An antibody Fv against a bacterial DUF1499 protein

A protein surface that mixes exposed hydrocarbon with charged groups poses a double problem: a binder must cover the nonpolar patches while leaving the charges either paired or solvated. The site studied here, on a bacterial DUF1499 domain-containing protein, was such a surface. All structures and binding outcomes described below came from computation rather than measurement.

Target sequence: MFNFSGKRPENLGVTDGKLNACPGTPNCVCSQSDRPQEKIEALPAVSLDQLRQVIEGLERTTIIKQTDNYLYAEFKSKLMGFVDDVEFFHDGQAIQVRSASRLGKSDLGANRERVEMIRSAIQFM

Starting Fv: VH: EVQLVQSGAEVKKPGESLNISCKASGYTFTSYLIAWVRQLPGKGLEWMGIIRPSNGATRYSPSFQGQVTISADKSISTAYLQWRSLKASDSAVYYCARKSRDNLSFDLWGRGTLVTVSS VL: QSVLTQPPSVSGAPGQRVTISCAGSSSDILDRTKVYWYQQLPGTAPKLLIYGNNKRPSGVPDRFSGSKSGTSASLAITGLQAEDEADYYCQSLDFSGGFSDVFGTGTKVTVL

The two are predicted to dock like this:
């Protein structure tokens, strides 16, 4: 079985209150982007602990890093092992989010679907 | 000791209201979700809904939405399950259970509250 | 809403192996969510047996094991003992309901 996980990016995180910009390919969404095709609403300001609980209930996820205001997780595809890198930045008013496929050009809406699914799970929290 | 202590058995008539309780001890109540689970006589477990005690947020199974109210009083570490108007079909054992923060299992259960509704 | 279907009953002689299946009704459960198992001895509250598909809490004997593939999960009991006679339930998060929980239909294990 081929593994399409690619190399984990080394430059992720928060710089000057911002997550990295999306690279322009249609496989990335970011709440801090002004480009309509990439834009997604920030998540409600739940604790990162509550957000972690949601992620840990899902299959094929790995928490990579968590600090007081930052959480980074990998989401793998079932068959080919493609990885989406998902970052959350709690800015004090909301959770900013970036969900991006590590490899390829298109995600068939997977990154947007993922963020909206997480939003639904945390809203009652 | 870490436990959930549920209120005692209830015998009620159709149309009456009921409030049963689940008191946590030995751990920080506001740090864990609490679910309510119904077990009809001779039947399986049914998830009714869940509450986050720290902020009162709830989620209900579609089968129970509008049928019961789940609430919590964090000052006394207690979760509640309430009916406005009981039916005979509500006769069951009702469990409260804590959801683990580490692995999301229901790792702590109350002993159950038997509710009997008969005319 | 998703359903987790289990056989109503299974039985085995002491020392034998029994398995209990747990099948999800759609891809919104089990395929994307982890499975948990509970034992309910007669007249008692349920007790956690397996979490995260195949992990045992402290104090649960290693003759209980869990597995999961796709939308299907299984609990195995080896070296069946009289005290294993109980009801067993799988449980998972229902992804379509924003992480609502679903219990399986339940399986009675009878020791012959």
């Amino acid at each position: 079985m081929f593994n399409f996980s690619g190399k984990r990016p080394e430059n992720l995180g928060v710089t000057d209150g911002k997550l990295n910009a999306c690279p322009g390919t249609p496989n990335c969404v970011c709440s801090q982007s002004d480009r309509p095709q990439e834009k997604i609403e920030a998540l409600p300001a739940v604790s990162l602990d509550q957000l972690r609980q949601v992620i840990e209930g899902l299959e094929r996820t790995t928490i990579i890093k968590q600090t007081d205001n930052y959480l980074y997780a990998e989401f793998k595809s079932k068959l080919m092992g493609f990885v989406d890198d998902v970052e959350f930045f709690h800015d004090g008013q909301a959770i900013q989010v970036r969900s991006a496929s590590r490899l390829g050009k298109s995600d068939l809406g997977a990154n947007r679907e993922r963020v909206e699914m997480i939003r639904s799970a945390i809203q009652f929290m | 000791e870490v436990q959930l202590v549920q209120s005692g058995a209830e015998v009620k008539k159709p149309g009456e209201s009921l409030n049963i309780s689940c008191k946590a001890s030995g751990y920080t109540f506001t740090s864990y979700l609490i679910a309510w689970v119904r077990q009809l006589p001779g039947k399986g477990l049914e998830w009714m809904g869940i509450i986050r005690p720290s902020n009162g947020a709830t989620r209900y199974s579609p089968s129970f939405q509008g049928q019961v109210t789940i609430s919590a009083d964090k000052s006394i570490s207690t979760a509640y399950l309430q009916w406005r108007s009981l039916k005979a079909s509500d006769s069951a054992v009702y469990y409260c259970a804590r959801k683990s923060r580490d692995n999301l299992s229901f790792d702590l259960w109350g002993r159950g509250t038997l509710v009997t509704v008969s005319s | 809403q998703s359903v987790l279907t289990q056989p109503p009953s299974v039985s085995g002689a002491p020392g034998q192996r029994v398995t209990i299946s747990c099948a999800g009704s759609s891809s919104d459960i089990l395929d994307r969510t982890k499975v948990y198992w509970y034992q309910q001895l007669p007249g008692t509250a349920p007790k956690l047996l397996i979490y995260g598909n195949n992990k045992r809490p402290s104090g649960v004997p290693d003759r209980f094991s869990g597995s999961k593939s796709g939308t299907s999960a299984s609990l195995a009991i080896t070296g069946l003992q009289a005290e294993d006679e109980a009801d067993y339930y799988c449980q998972s998060l229902d992804f379509s309901g924003g992480f609502s929980d679903v219990f399986g239909t339940g399986t009675k294990v009878t020791v012959l």

Residues are numbered sequentially along each chain, not by an antibody convention, and those without a VH or VL label belong to the target. In the starting model, VH gathered around Phe124 and Met125 at the target's C-terminus and reached the helix bearing Gln50 and Gln53. VL met the charged residues Glu59, Arg60, Lys78 and Glu113, and the nonpolar Met117 and Ala121. Each mutant was compared with its parent sequence, the best design up to that point.

A first look at VH Leu104Phe with VL Phe99Tyr, both in CDR3 loops, predicted better binding. VH Leu104 had rested on Gln53, whereas the phenyl ring lay against Val54, Gly57 and Met125, a plausible match for a flat, nonpolar group. VL residue 99 shifted from Ala121 to Phe124. The pair was kept, although neither mutation could be credited alone.

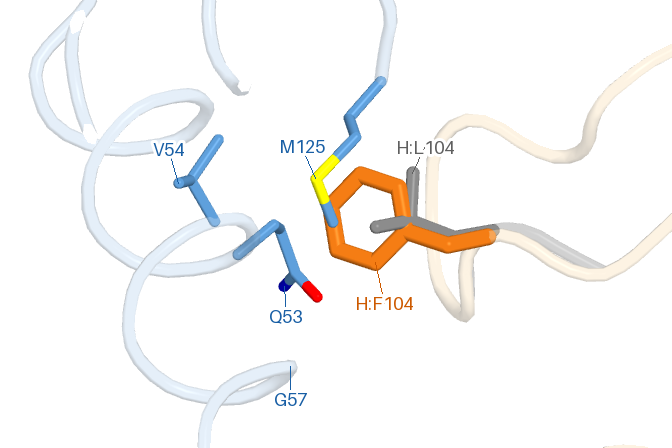
VH Leu104Phe near Gln53, Val54, Gly57 and Met125, with the old binder laid onto the new pose (old side chain gray, new orange, target residues blue). The close-ups each come from a single predicted structure, whose polar contacts are dashed; a bond that most other predictions lack is treated as absent in the text.

Assessment of VH Leu33Pro, in CDR-H1, suggested better binding to the target. Proline touched Phe124 and Met125 just as leucine had, and VH Arg52 and VH Ala57 now also leaned on Phe124. The more compact residue may have let its neighbors close around the aromatic ring. It joined the parent sequence.

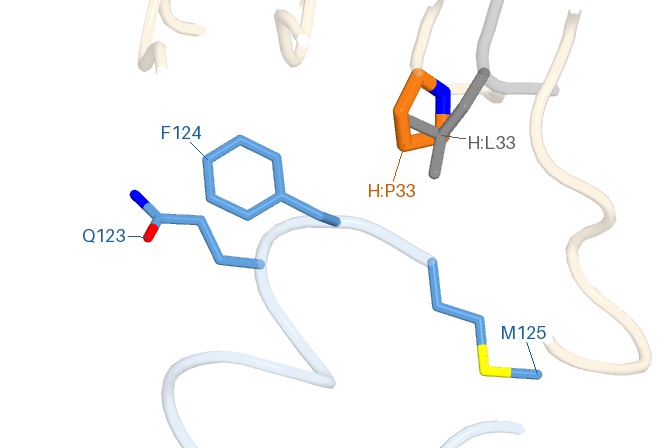
VH Leu33Pro beside Gln123, Phe124 and Met125.

For the mutant combining VH Ile51Pro and VL Asp31Glu, predicted binding weakened. In CDR-L1, the longer glutamate retained the salt bridge to Arg60 but lost that to Lys78. VH residue 51 only grazed Phe124 in either form, yet VH Ala57 lost Phe124 and VH Pro33 lost Met125, so proline may have distorted CDR-H2. Both mutations were dropped.

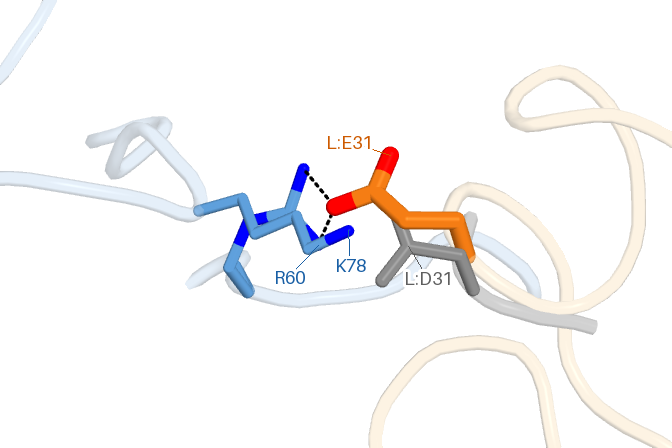
VL Asp31Glu with Arg60 and Lys78.

VL Thr33Gln appeared to hurt binding in the model and was discarded. Threonine had skirted Gly57, Leu58 and Glu59, and glutamine added only a faint touch on Met117. These contacts did not explain the loss.

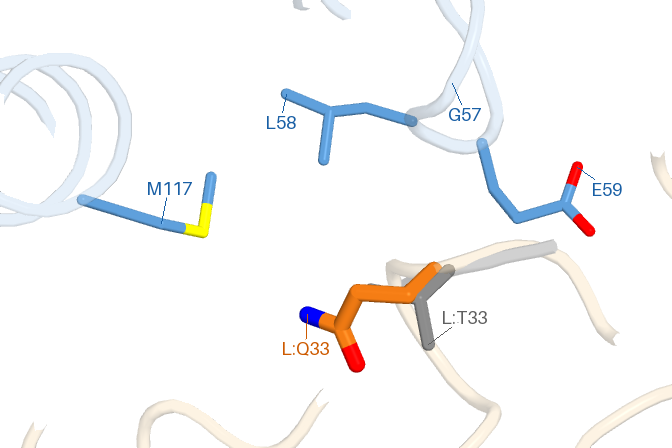
VL Thr33Gln near Gly57, Leu58, Glu59 and Met117.

Calculations on VH Phe104Leu with VL Asp31Ser suggested essentially unchanged binding, and the parent stood. Leucine left the nonpolar patch for Gln53, while VH Lys99 picked up Met125. Serine gave up both salt bridges but hydrogen-bonded to Lys78 and preserved the backbone hydrogen bond to Arg60. Neither the ring nor the charge seemed indispensable in this setting.

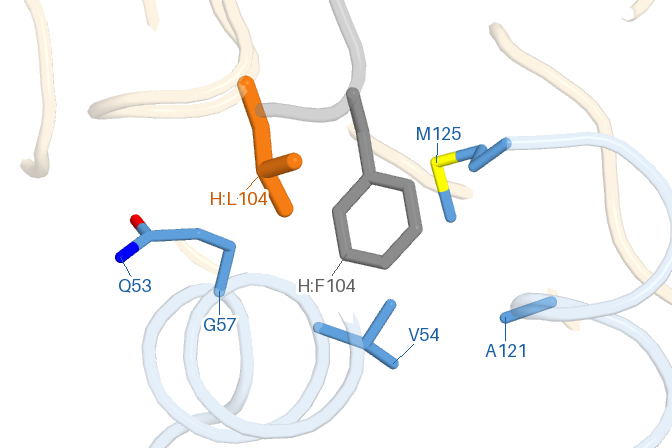
VH Phe104Leu with Gln53, Val54, Gly57, Ala121 and Met125.

For VL Val35Ala, the predicted strength of binding persisted. Neither side chain made lasting contact with the target, and the parent kept valine.

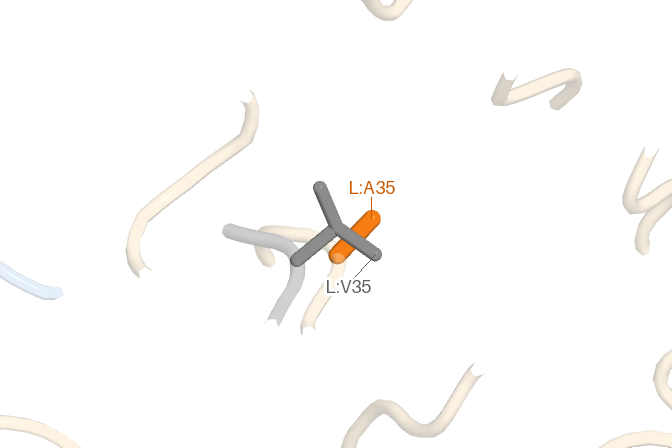
VL Val35Ala, with no target residue near enough to be drawn.

VL Leu30Gly with VL Phe95Arg was predicted to hurt binding severely. VL Leu30 had only brushed Glu59, while VL Phe95, in CDR-L3, had covered Met117 and Ala121. The mutant gave no reliable pose, so its contacts could not be read. A charge on that nonpolar patch could be costly, and glycine could loosen CDR-L1, but the effects were not separated. Both were rejected.

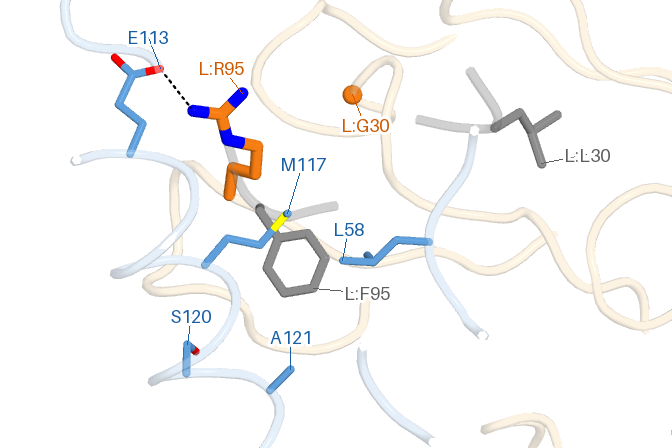
VL Phe95Arg and VL Leu30Gly, shown with Leu58, Glu113, Met117, Ser120 and Ala121.

Modelling VH Thr58Ile with VL Asp31Pro indicated little change in binding, and neither was adopted. VH residue 58 stayed at the fringe of Phe124. Proline forfeited the salt bridges to Arg60 and Lys78 but retained the backbone hydrogen bond to Arg60, and VL Lys34 formed a salt bridge with Glu59. Exposed ion pairs often yield little net energy, because water solvates the separated charges well.

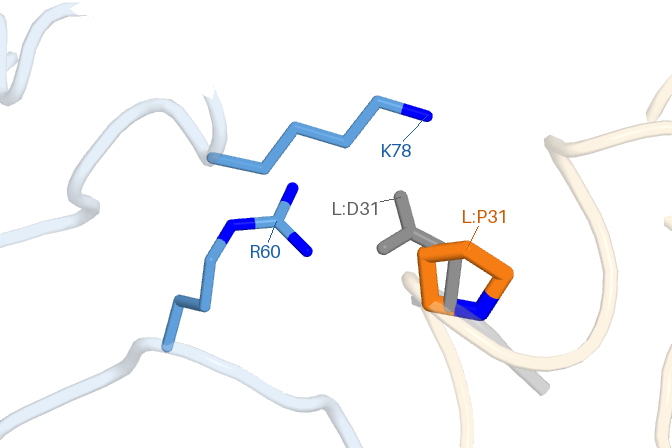
VL Asp31Pro beside Arg60 and Lys78.

For VH Arg59Phe, in CDR-H2, computed binding declined, and arginine stayed. Both side chains lay against Phe124, but in the mutant VH Ala57 lost its contact with that ring. The rigid phenyl group perhaps fitted this crowded spot less well than arginine's flexible chain.

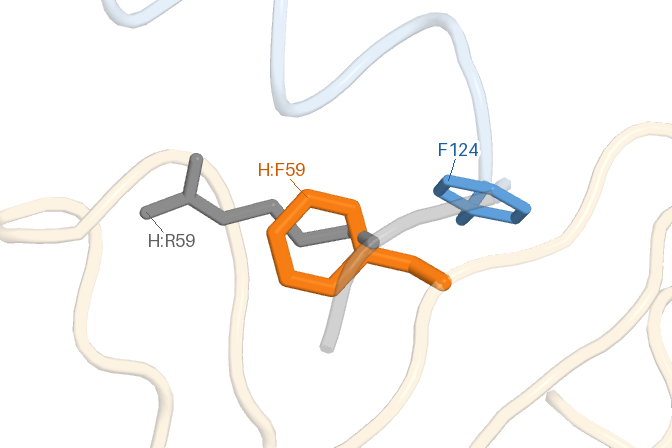
VH Arg59Phe against Phe124.

VH Ala57Val with VH Asp102Thr appeared to help binding in the model. Valine held Phe124 while releasing Gln123, which gained a hydrogen bond from VH Asn55. In CDR-H3, aspartate had scarcely reached Gln53, whereas threonine settled against it, and the backbone of VH Arg101 bonded to Gln50. A neutral side chain is cheaper to desolvate than a carboxylate, which may have contributed. Both mutations entered the parent sequence.

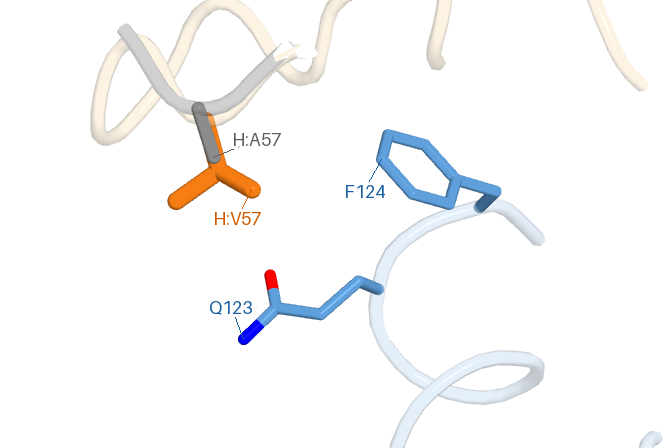
VH Ala57Val with Gln123 and Phe124.

Evaluation of VH Pro33Gln with VH Thr58Asn suggested similar binding, so the parent was retained. Glutamine kept Phe124 and exchanged packing on Met125 for a hydrogen bond to its backbone, while VH residue 58 remained peripheral. Polar bonding may thus have offered an alternative to proline's compact fit.

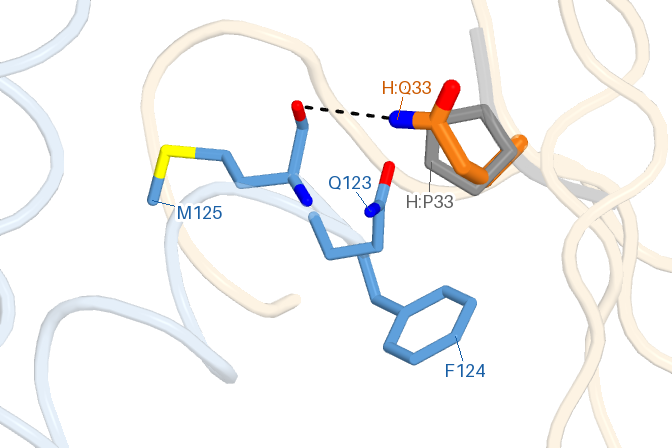
VH Pro33Gln near Gln123, Phe124 and Met125.

For VH Phe104Leu with VL Tyr99Phe, the expected strength of binding fell, and this double reversion was set aside. Leucine held Met125 and touched Gln53 but lost Val54, Gly57 and Ala121. VL Phe99 kept tyrosine's contacts with Ser120, Ala121 and Phe124, while hydrogen bonds from VH Arg52 to the Ile122 backbone and from VH Asn55 to Gln123 disappeared. Since leucine had been tolerated earlier, suspicion fell on the missing hydroxyl.

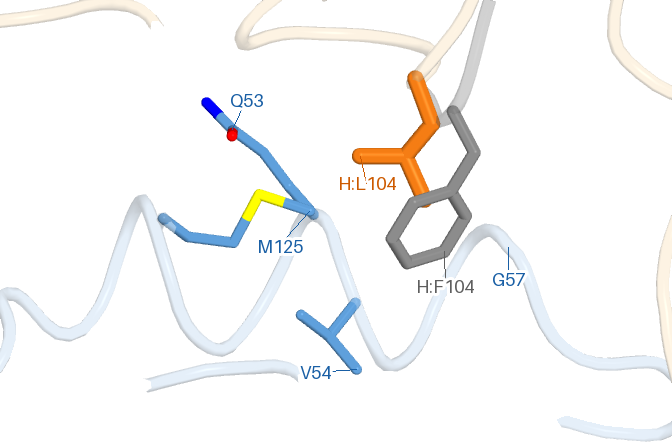
VH Phe104Leu with Gln53, Val54, Gly57 and Met125, the old binder laid onto the new pose.

VL Leu30Pro looked neutral for predicted binding and was not kept. The marginal contact with Glu59 vanished, and VL Lys34 traded its bond to the Glu56 backbone for bonds to Gly57 and Glu59. Leucine itself therefore seemed dispensable.

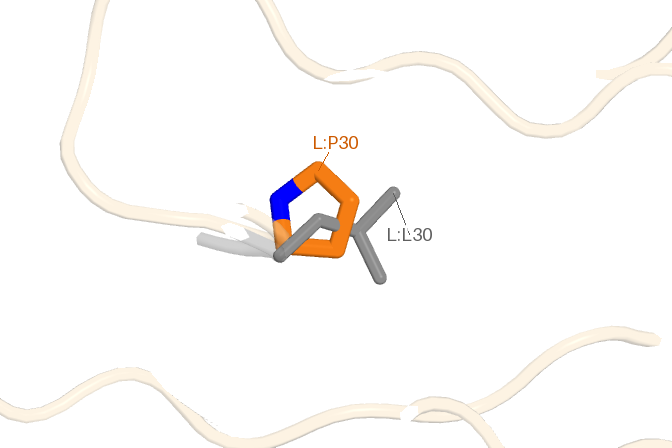
VL Leu30Pro, with no target residue within drawing range.

Calculations on VH Thr102Asp with VL Tyr99Phe pointed to poorer binding, and both were discarded. Aspartate hydrogen-bonded to Gln53, but the bonds from the VH Arg101 backbone to Gln50 and from VH Asn55 to Gln123 were lost. Both mutants that removed the tyrosine had fared worse, hinting that its hydroxyl mattered. It was never changed alone, however, and the unchanged contacts of the ring offered no explanation.

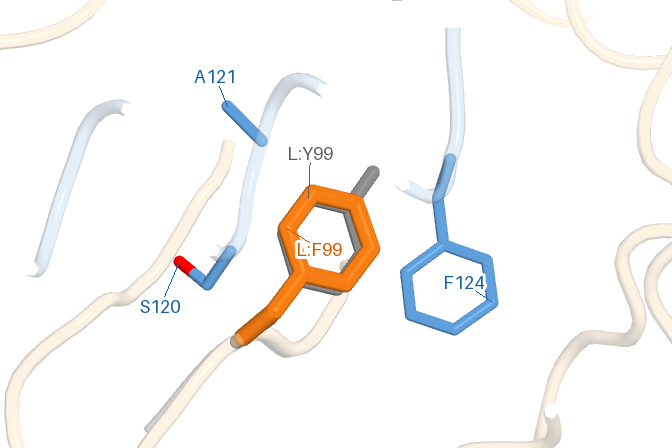
VL Tyr99Phe against Ser120, Ala121 and Phe124.

For VL Tyr36His, modelled binding held steady. Tyrosine had only skimmed Gly57, and histidine made no stable contact, so little was apparently at stake. The parent was unchanged.

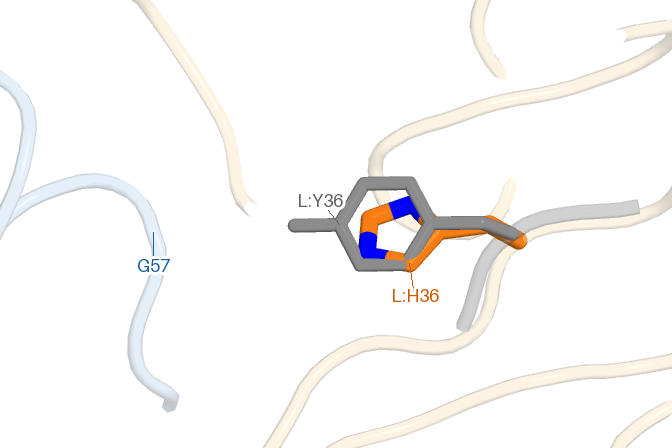
VL Tyr36His near Gly57.

VL Phe95Leu with VL Ser100Tyr seemed neutral in the prediction and was not adopted. Leucine still covered Met117 and Ala121 and also reached Ser120, while VL residue 100 stayed clear of the target. An aliphatic group could apparently stand in for the ring on this patch.

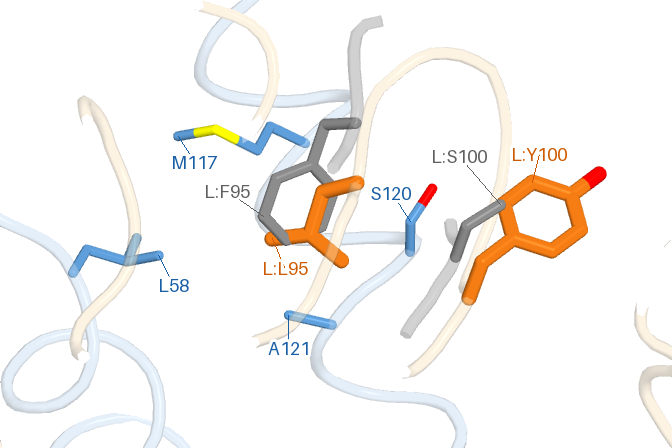
VL Phe95Leu and VL Ser100Tyr, shown with Leu58, Met117, Ser120 and Ala121.

The best design carried VH Leu33Pro, Ala57Val, Asp102Thr and Leu104Phe together with VL Phe99Tyr. It was predicted to bind far better than the starting Fv, with a confidently modelled interface.

Final Fv: VH: EVQLVQSGAEVKKPGESLNISCKASGYTFTSYPIAWVRQLPGKGLEWMGIIRPSNGVTRYSPSFQGQVTISADKSISTAYLQWRSLKASDSAVYYCARKSRTNFSFDLWGRGTLVTVSS VL: QSVLTQPPSVSGAPGQRVTISCAGSSSDILDRTKVYWYQQLPGTAPKLLIYGNNKRPSGVPDRFSGSKSGTSASLAITGLQAEDEADYYCQSLDFSGGYSDVFGTGTKVTVL

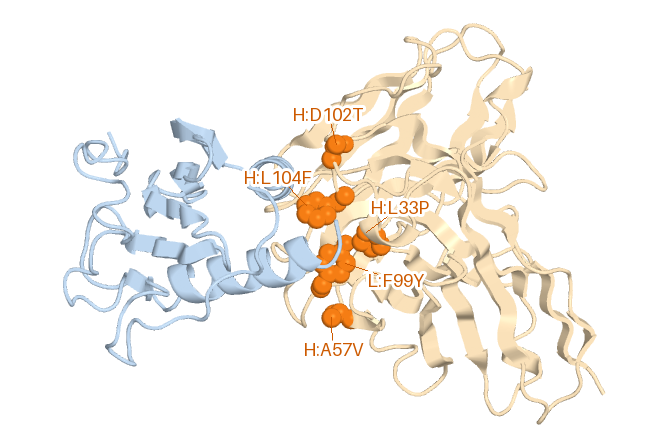
The whole final complex, with the target pale blue, the binder pale orange and side chains that differ from the start as orange spheres.

Overall, the predictions favored a close enclosure of Phe124 by VH Pro33, Ile50, Val57 and Arg59 and VL Tyr99, with VH Arg52 and Asn55 hydrogen-bonding to the adjoining Ile122 and Gln123. Proline outperformed leucine at VH 33, where glutamine also served. With less certainty, since they changed in pairs, tyrosine was preferred at VL 99, neutral threonine at VH 102 against Gln53, and phenylalanine at VH 104 over Val54, Gly57, Ala121 and Met125. Met117 and Ala121 suited a nonpolar side chain at VL 95.

On the charged flank, VL Arg32 paired with Glu113 and VL Lys68 with Glu59, though neither was varied. VL 31 kept its backbone bond to Arg60 throughout and did not appear to need a charge. The predictions argued against phenylalanine at VH 59 and glutamine at VL 33, against combining VH Pro51 with VL Glu31, and most strongly against combining VL Gly30 with VL Arg95.